# Fitting a helical minibinder to Asp3

A histidine sits on a loop of the accessory secretory protein Asp3 from Lactococcus, beside a set of strands rich in isoleucine and leucine. This surface was the site for a 65-residue minibinder. Every structure and binding outcome described here was computed, not measured.

Target sequence: MNFEVKWTPEMMEYYKHGSTVEHLEGKQVVFFKNNMLSPGATLAKWISNPNYQGGRGFMQLPLLEKGKRYQVKLQAKASPKPEPLLKITFYNRVEEVIGIQIISKGKGHFTYPMRAYAYAIELLNHGIQELFFQSIVIASDSR

Starting binder sequence: SLKRELTERLRRRARNPYIRGELVGNFAEMIEDEDDDAEILRLAQTFLVIAAEQNAAGEARRRAA

The two are predicted to dock like this:
Amino acid sequence: MNFEVKWTPEMMEYYKHGSTVEHLEGKQVVFFKNNMLSPGATLAKWISNPNYQGGRGFMQLPLLEKGKRYQVKLQAKASPKPEPLLKITFYNRVEEVIGIQIISKGKGHFTYPMRAYAYAIELLNHGIQELFFQSIVIASDSR
Amino acid sequence: SLKRELTERLRRRARNPYIRGELVGNFAEMIEDEDDDAEILRLAQTFLVIAAEQNAAGEARRRAA
């Protein structure tokens, strides 16, 4: 499995206060700018809502298999340095957090918990002012 | 050293029942693997923001119960 998570114009969950967002290069690159962000603030958030993935709109995040390991890679350039952190949060059926994985330097792994019903991925500000975002790649690690 | 001092402070935060242990472990590992003091301090600051959010959420759930 190899899925590219995109920041589409329809995306509703990004930090808007004082932000500039521009979709460049035929909407393949998103330019985000904000000079007022604190470290740890969420720039953008994608949610695996199972109720949305039934053909009513674009799938933000792929469906994952419980207990399986995945690689994740951030394809983006940040300024000034460093790149955003990725925060992956896993939820059960009653929306309680059952696990968190933080990934630095744009590449890492996670295991989808056996009890997970849904998950979210956030870009966390880590000292940026500008971001050129292409994608977050999620891929199978089981081979 | 800066790594040792910050890692010790992060681990003390793991005594807080509202702060998830994997958060502490993730940030301690990232700090240990980093050689740039400015980056180490940014990681510590990012941890503190996330930990404060977990603590606030935990307190809110306790008050509602």

In the starting model, binder helix 2 lay along the target strand running from V97 to I102. Helix 3 covered target L85 and the loops carrying P39 and H126. Each candidate was made from the baseline, the best design up to that point, and compared with it.

## 1. M30D

M30D was worth a look, because it impaired predicted binding. The binder's M30, on helix 2, had rested against target I102 and S104, whereas the aspartate variant had no reliable docked structure. A short, charged side chain is costly to strip of water, and it was probably a poor cover for isoleucine. M30 was kept.

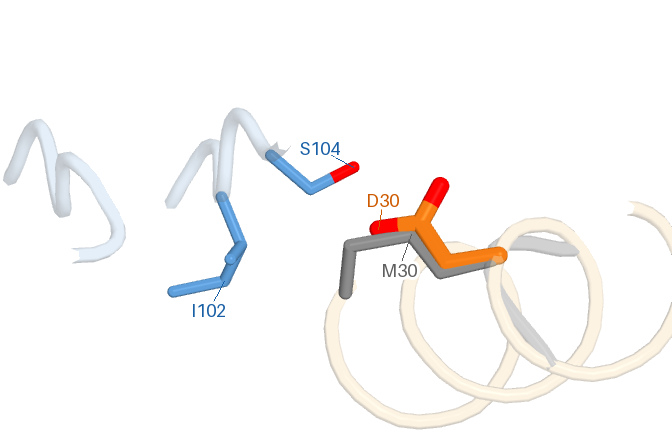
M30D is laid onto the earlier design's pose near target I102 and S104, with the old side chain gray, the new one orange and target residues blue. These views use one predicted model apiece and draw its polar contacts as dashes; only those that persist from model to model count as bonds in the text.

## 2. Q45H

Binding-wise, the Q45H variant was essentially unchanged in the model. Glutamine at this helix 3 position lay against target P39, and histidine did the same. A proline ring offers mainly a small nonpolar surface, which either side chain could apparently cover. The baseline stood.

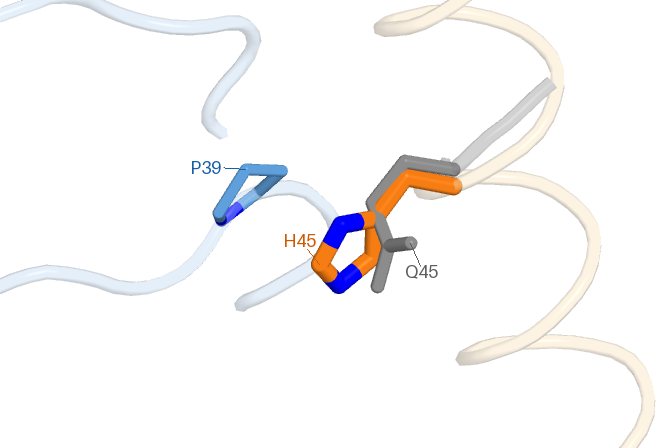
Q45H is shown beside target P39.

## 3. F27V+Q45M

With F27V+Q45M in place, the binder was expected to hold the target about as before. F27 on helix 2 had touched target L85 and I102, and Q45 had touched P39, but neither replacement made a lasting contact. Binder R20 and E22 also lost some of their hold on the strand.

Meanwhile, binder I50 reached target I102, Q54 reached I100 and R61 reached E96. These gains along helix 3 may have offset the losses. Neither edit was retained.

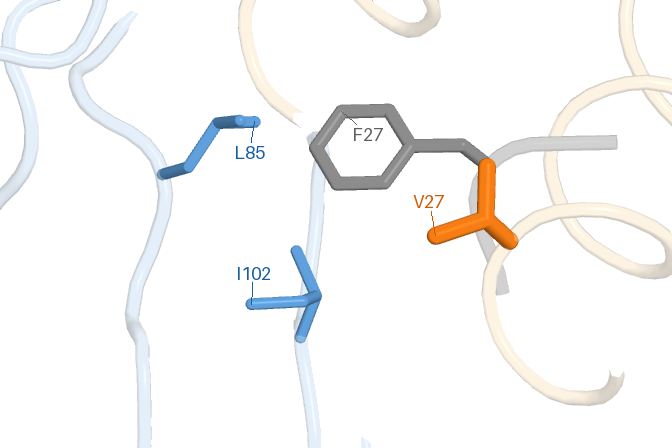
F27V is shown with target L85 and I102.

## 4. R42M

R42M merited a look, though it did not move predicted binding appreciably. Arginine on helix 3 had leaned on target P82 and H126; methionine kept H126 and exchanged P82 for P39. A long, flexible side chain seemed sufficient here, even without a charge. R42 stayed.

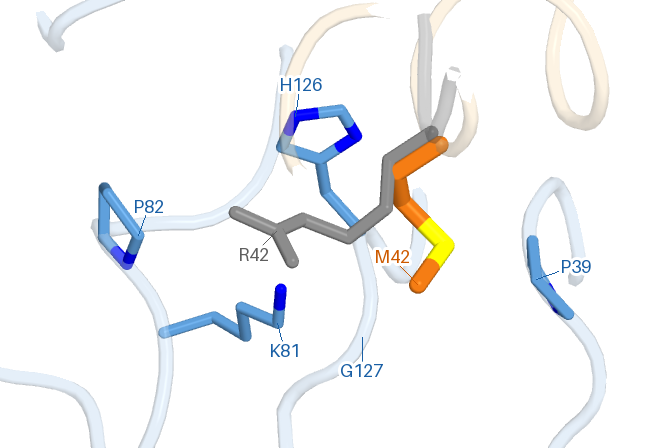
R42M is shown among target P39, K81, P82, H126 and G127.

## 5. R20N+R42N

For R20N+R42N, computed binding was impaired. Binder R20 on helix 2 had covered target V97, I98 and I100 and hydrogen-bonded to the I98 backbone, while R42 had covered P82 and H126. The double variant could not be placed on the target with confidence. Asparagine lacks arginine's reach and long hydrocarbon stem, which may explain the loss, but neither edit could be blamed individually. Both were dropped.

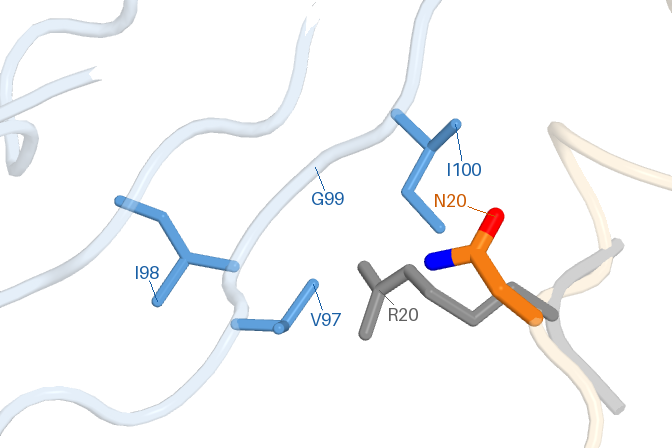
R20N is shown beside target V97, I98, G99 and I100.

## 6. Q45I

Once Q45I was introduced, modelled binding remained much the same. Isoleucine met target P39 as glutamine had, although binder V49 lost touch with target G40, and I50 with L124. A more hydrophobic side chain brought no evident advantage at this position, and the baseline was unchanged.

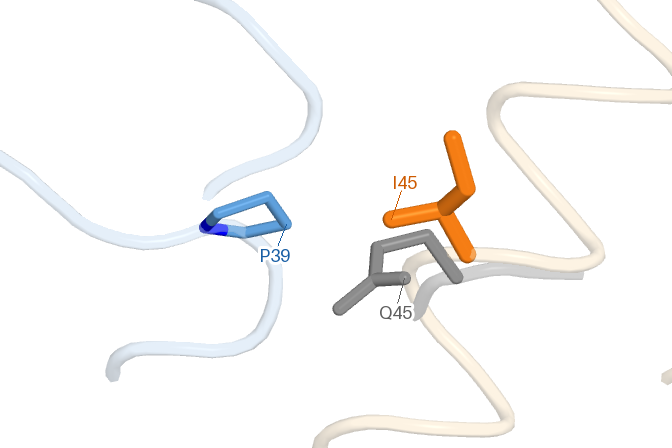
Q45I is shown next to target P39.

## 7. E5D

E5D was worth examining, although it left predicted binding about where it was. Neither glutamate nor aspartate at this helix 1 position was in steady contact with the target. The edit preserved the charge and shortened a side chain outside the interface, so little effect was reasonable. It was not carried forward.

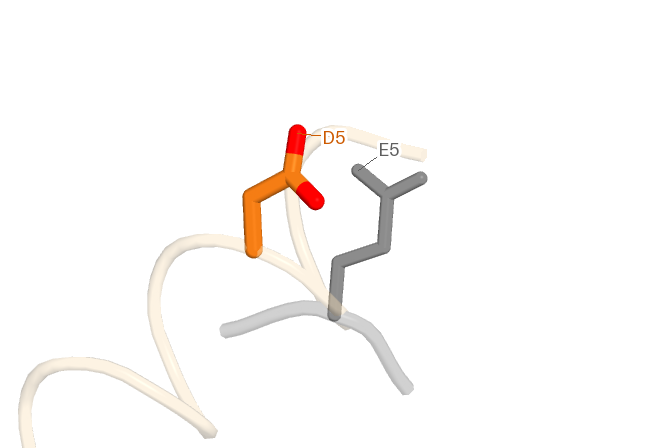
E5D is shown with no target residue close enough to be drawn.

## 8. R20H+Q45S

In binding terms, R20H+Q45S was computed to be roughly level with the baseline. Histidine still lay against target V97 and I100 but gave up arginine's contact with I98, including the backbone hydrogen bond. Binder E22 stopped packing against I100, and even the small serine at 45 touched target P39. Arginine therefore appeared dispensable at position 20, at least in this pairing. Neither edit was kept.

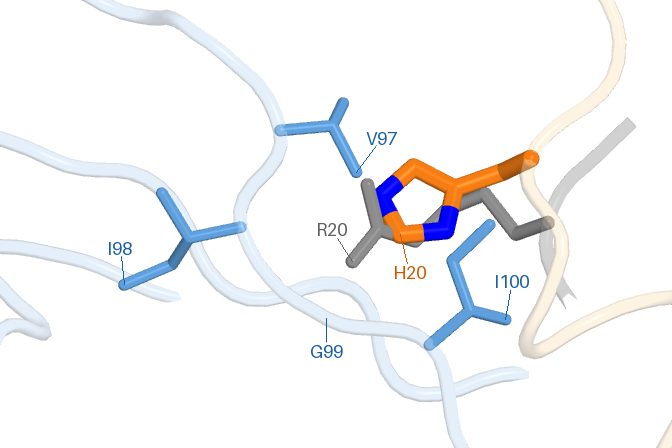
R20H is shown with target V97, I98, G99 and I100.

## 9. L23N

Carrying L23N, the binder was predicted to bind more loosely. L23 on helix 2 had packed against target I102, and with asparagine no dependable complex emerged. The two side chains are similar in size, so the likely problem was a polar amide facing a hydrocarbon surface. L23 remained.

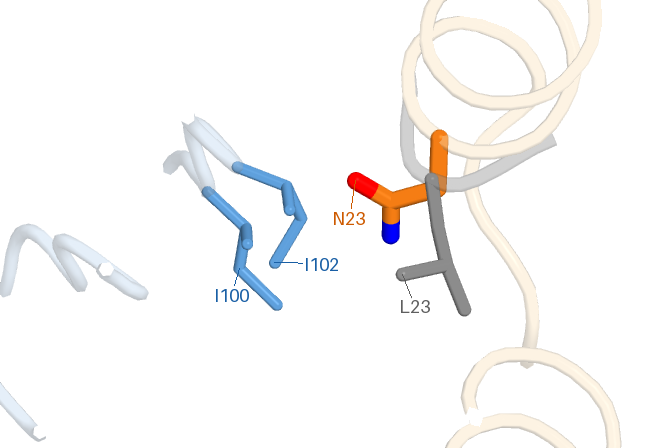
L23N is laid onto the earlier design's pose near target I100 and I102.

## 10. F27K

F27K deserved a look, because it weakened modelled binding. The binder's phenylalanine had contacted target L85 and I102, and the lysine variant found no convincing docking position. Valine had been tolerated here in candidate 3, which suggested that the trouble was a charge among nonpolar residues more than the loss of the ring. The edit was discarded.

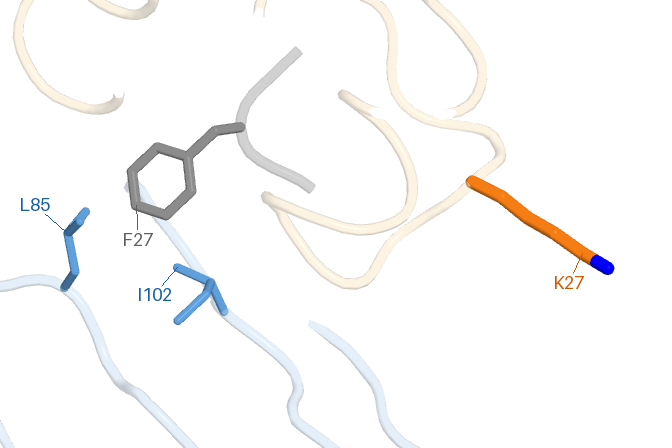
F27K is laid onto the earlier design's pose beside target L85 and I102.

## 11. L43F+V49R

Binding-wise, the L43F+V49R variant was greatly improved in the prediction. Both edits lay on helix 3. Phenylalanine kept leucine's contacts with target L85 and H126 and extended to S104. Where valine had touched only target G40, arginine lay across G40 and A41 and hydrogen-bonded to S38.

Nearby, binder T46 gained a hydrogen bond to the G40 backbone. R42 gained one to the H126 backbone and shifted from P82 to P39. Binder M30 lost target S104, and the salt bridge from binder E34 to target K105 disappeared.

The larger ring plausibly filled space better, while the arginine suited a loop of small residues with accessible polar groups. Their separate contributions were unknown, and the pair became the new baseline.

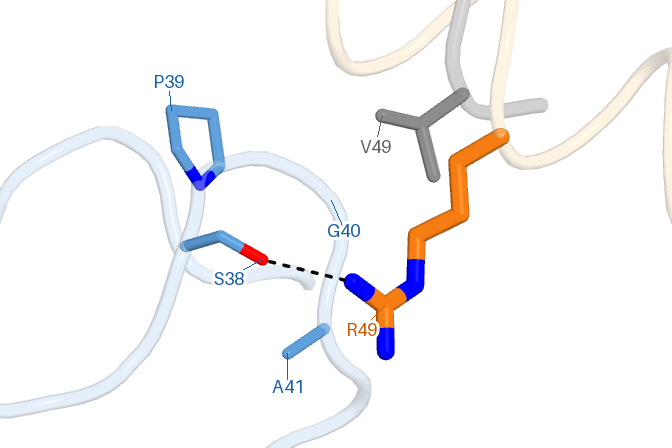
V49R is shown against target S38, P39, G40 and A41.

## 12. E39K+E53H

Once E39K+E53H was made, the binder was expected to bind far more loosely. On helix 3, E39 had packed against and hydrogen-bonded to target H126, while E53 only grazed target K87. The variant yielded no trustworthy bound structure. Lysine cannot accept a hydrogen bond as glutamate can, and both edits removed negative charge facing a site that carries lysines. Either could have contributed, and both glutamates were retained.

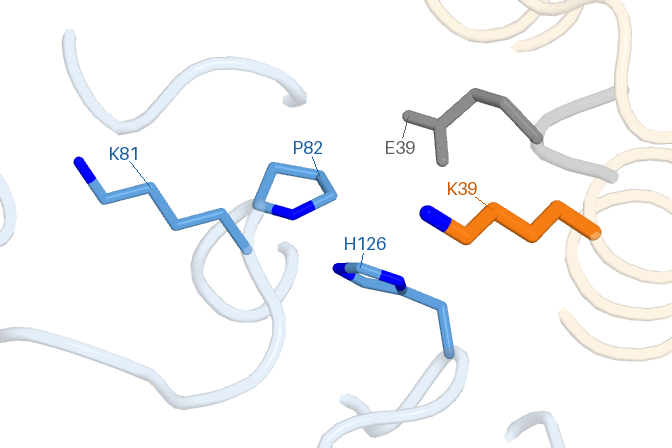
E39K is shown near target K81, P82 and H126.

## 13. N26Q

N26Q was worth a look, because it improved predicted binding. In the current baseline, N26 on helix 2 only brushed target I100, Q101 and I102. Glutamine hydrogen-bonded to the backbone of I100 and I102, and it both packed against and hydrogen-bonded to Q101. Binder R42 also regained target P82.

An exposed strand edge presents backbone donors and acceptors, and an amide can partner both. The extra methylene probably brought the amide within comfortable reach. Q26 joined the baseline.

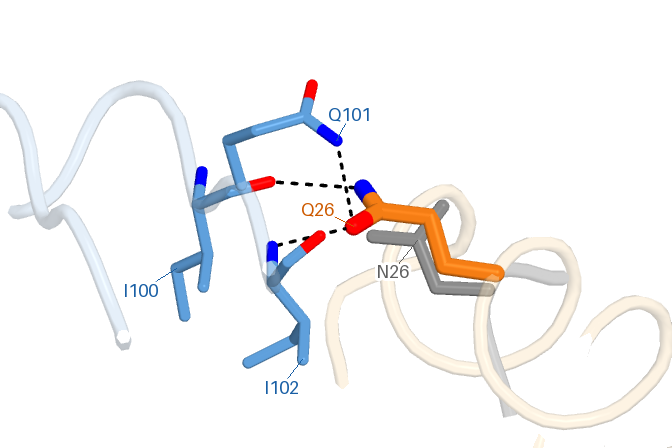
N26Q is shown beside target I100, Q101 and I102.

## 14. F27Y+I50T

As for binding, the F27Y+I50T variant was severely impaired in the model. Tyrosine kept phenylalanine's contact with target I102 and added L85. On helix 3, I50 had packed against target K87, whereas threonine hardly reached K87 or L124. Binder E39 lost its packing on H126, and R42 lost both P39 and its bond to the H126 backbone, although R20, M30 and T46 gained contacts.

Each edit brought a hydroxyl into a largely nonpolar region, a possible cost that could not be assigned to either alone. Both were rejected.

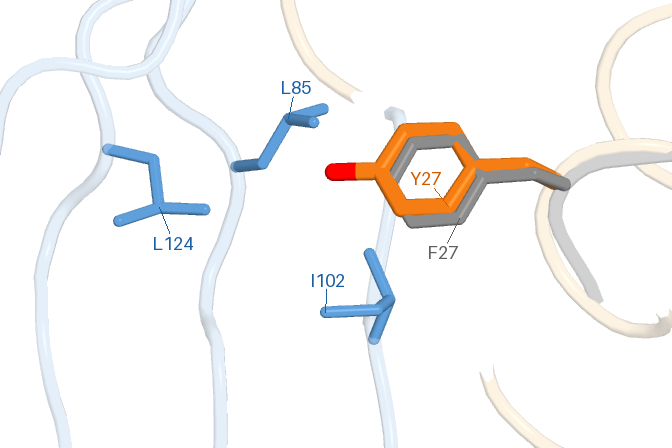
F27Y is shown with target L85, I102 and L124.

## 15. Q26Y

With Q26Y installed, the binder was predicted to hold the target much more weakly. Glutamine's hydrogen bonds to the target strand from I100 to I102 gave way to a complex too uncertain to interpret. Tyrosine is bulky and cannot reproduce an amide's arrangement of donor and acceptor, so it probably fitted the strand edge poorly. Q26 was kept.

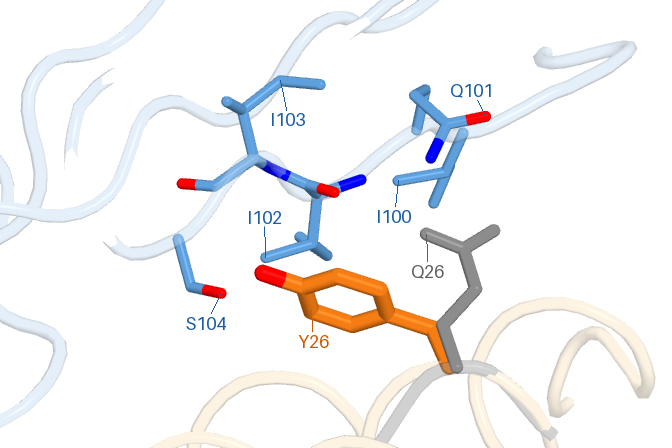
Q26Y is laid onto the earlier design's pose along target I100, Q101, I102, I103 and S104.

## 16. E22I

E22I merited a look, because it strengthened computed binding. Glutamate on helix 2 had hydrogen-bonded to the backbone of target I100, and isoleucine packed against that residue instead. Binder Y18 took over from R20 in packing on I98 and bonding to its backbone. R20 also lost its bond to the V97 backbone, while binder T46 gained contact with L85.

Matching isoleucine with isoleucine, together with this rearrangement, apparently outweighed the lost polar contacts. The edit was carried forward.

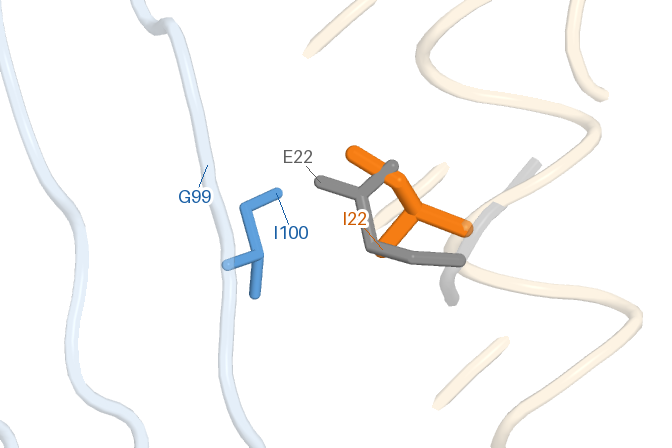
E22I is shown next to target G99 and I100.

## The resulting design

The best design overall combined E22I+N26Q+L43F+V49R. It was predicted to bind far better than the starting binder, with a confidently modelled interface.

Final binder sequence: SLKRELTERLRRRARNPYIRGILVGQFAEMIEDEDDDAEILRFAQTFLRIAAEQNAAGEARRRAA

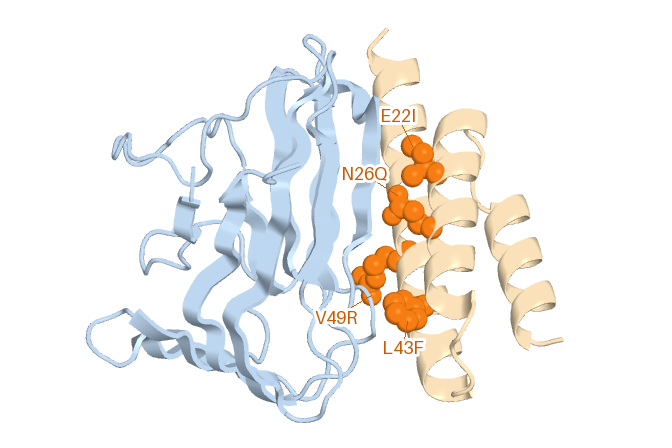
The whole final complex is shown with the target pale blue, the binder pale orange and the side chains that differ from the start as orange spheres.

## What Asp3 wants from a binder

Along the target strand from I98 to I102, the predictions favored nonpolar cover combined with backbone hydrogen bonds. Binder I22 and M30 covered I100 and I102, helped by F47, I50 and Q54, while Y18 and Q26 bonded to the backbone. Positions 23 and 27 also appeared to prefer nonpolar side chains, although neither made a steady target contact in the final model.

On helix 3, the predictions favored aromatic F43 against target L85 and H126, together with long, polar R49 at the loop from S38 to A41. Binder E39 and T46 hydrogen-bonded to H126 and G40, and E53 formed a salt bridge with K87. Position 45 tolerated varied side chains, and position 42 accepted methionine.

The models argued against charged or small polar residues facing I102, as in M30D, F27K and L23N, and against tyrosine at 26. They also disfavored, as pairs, shortening the arginines at 20 and 42 to asparagine, replacing the glutamates at 39 and 53 with lysine and histidine, and introducing hydroxyls at 27 and 50.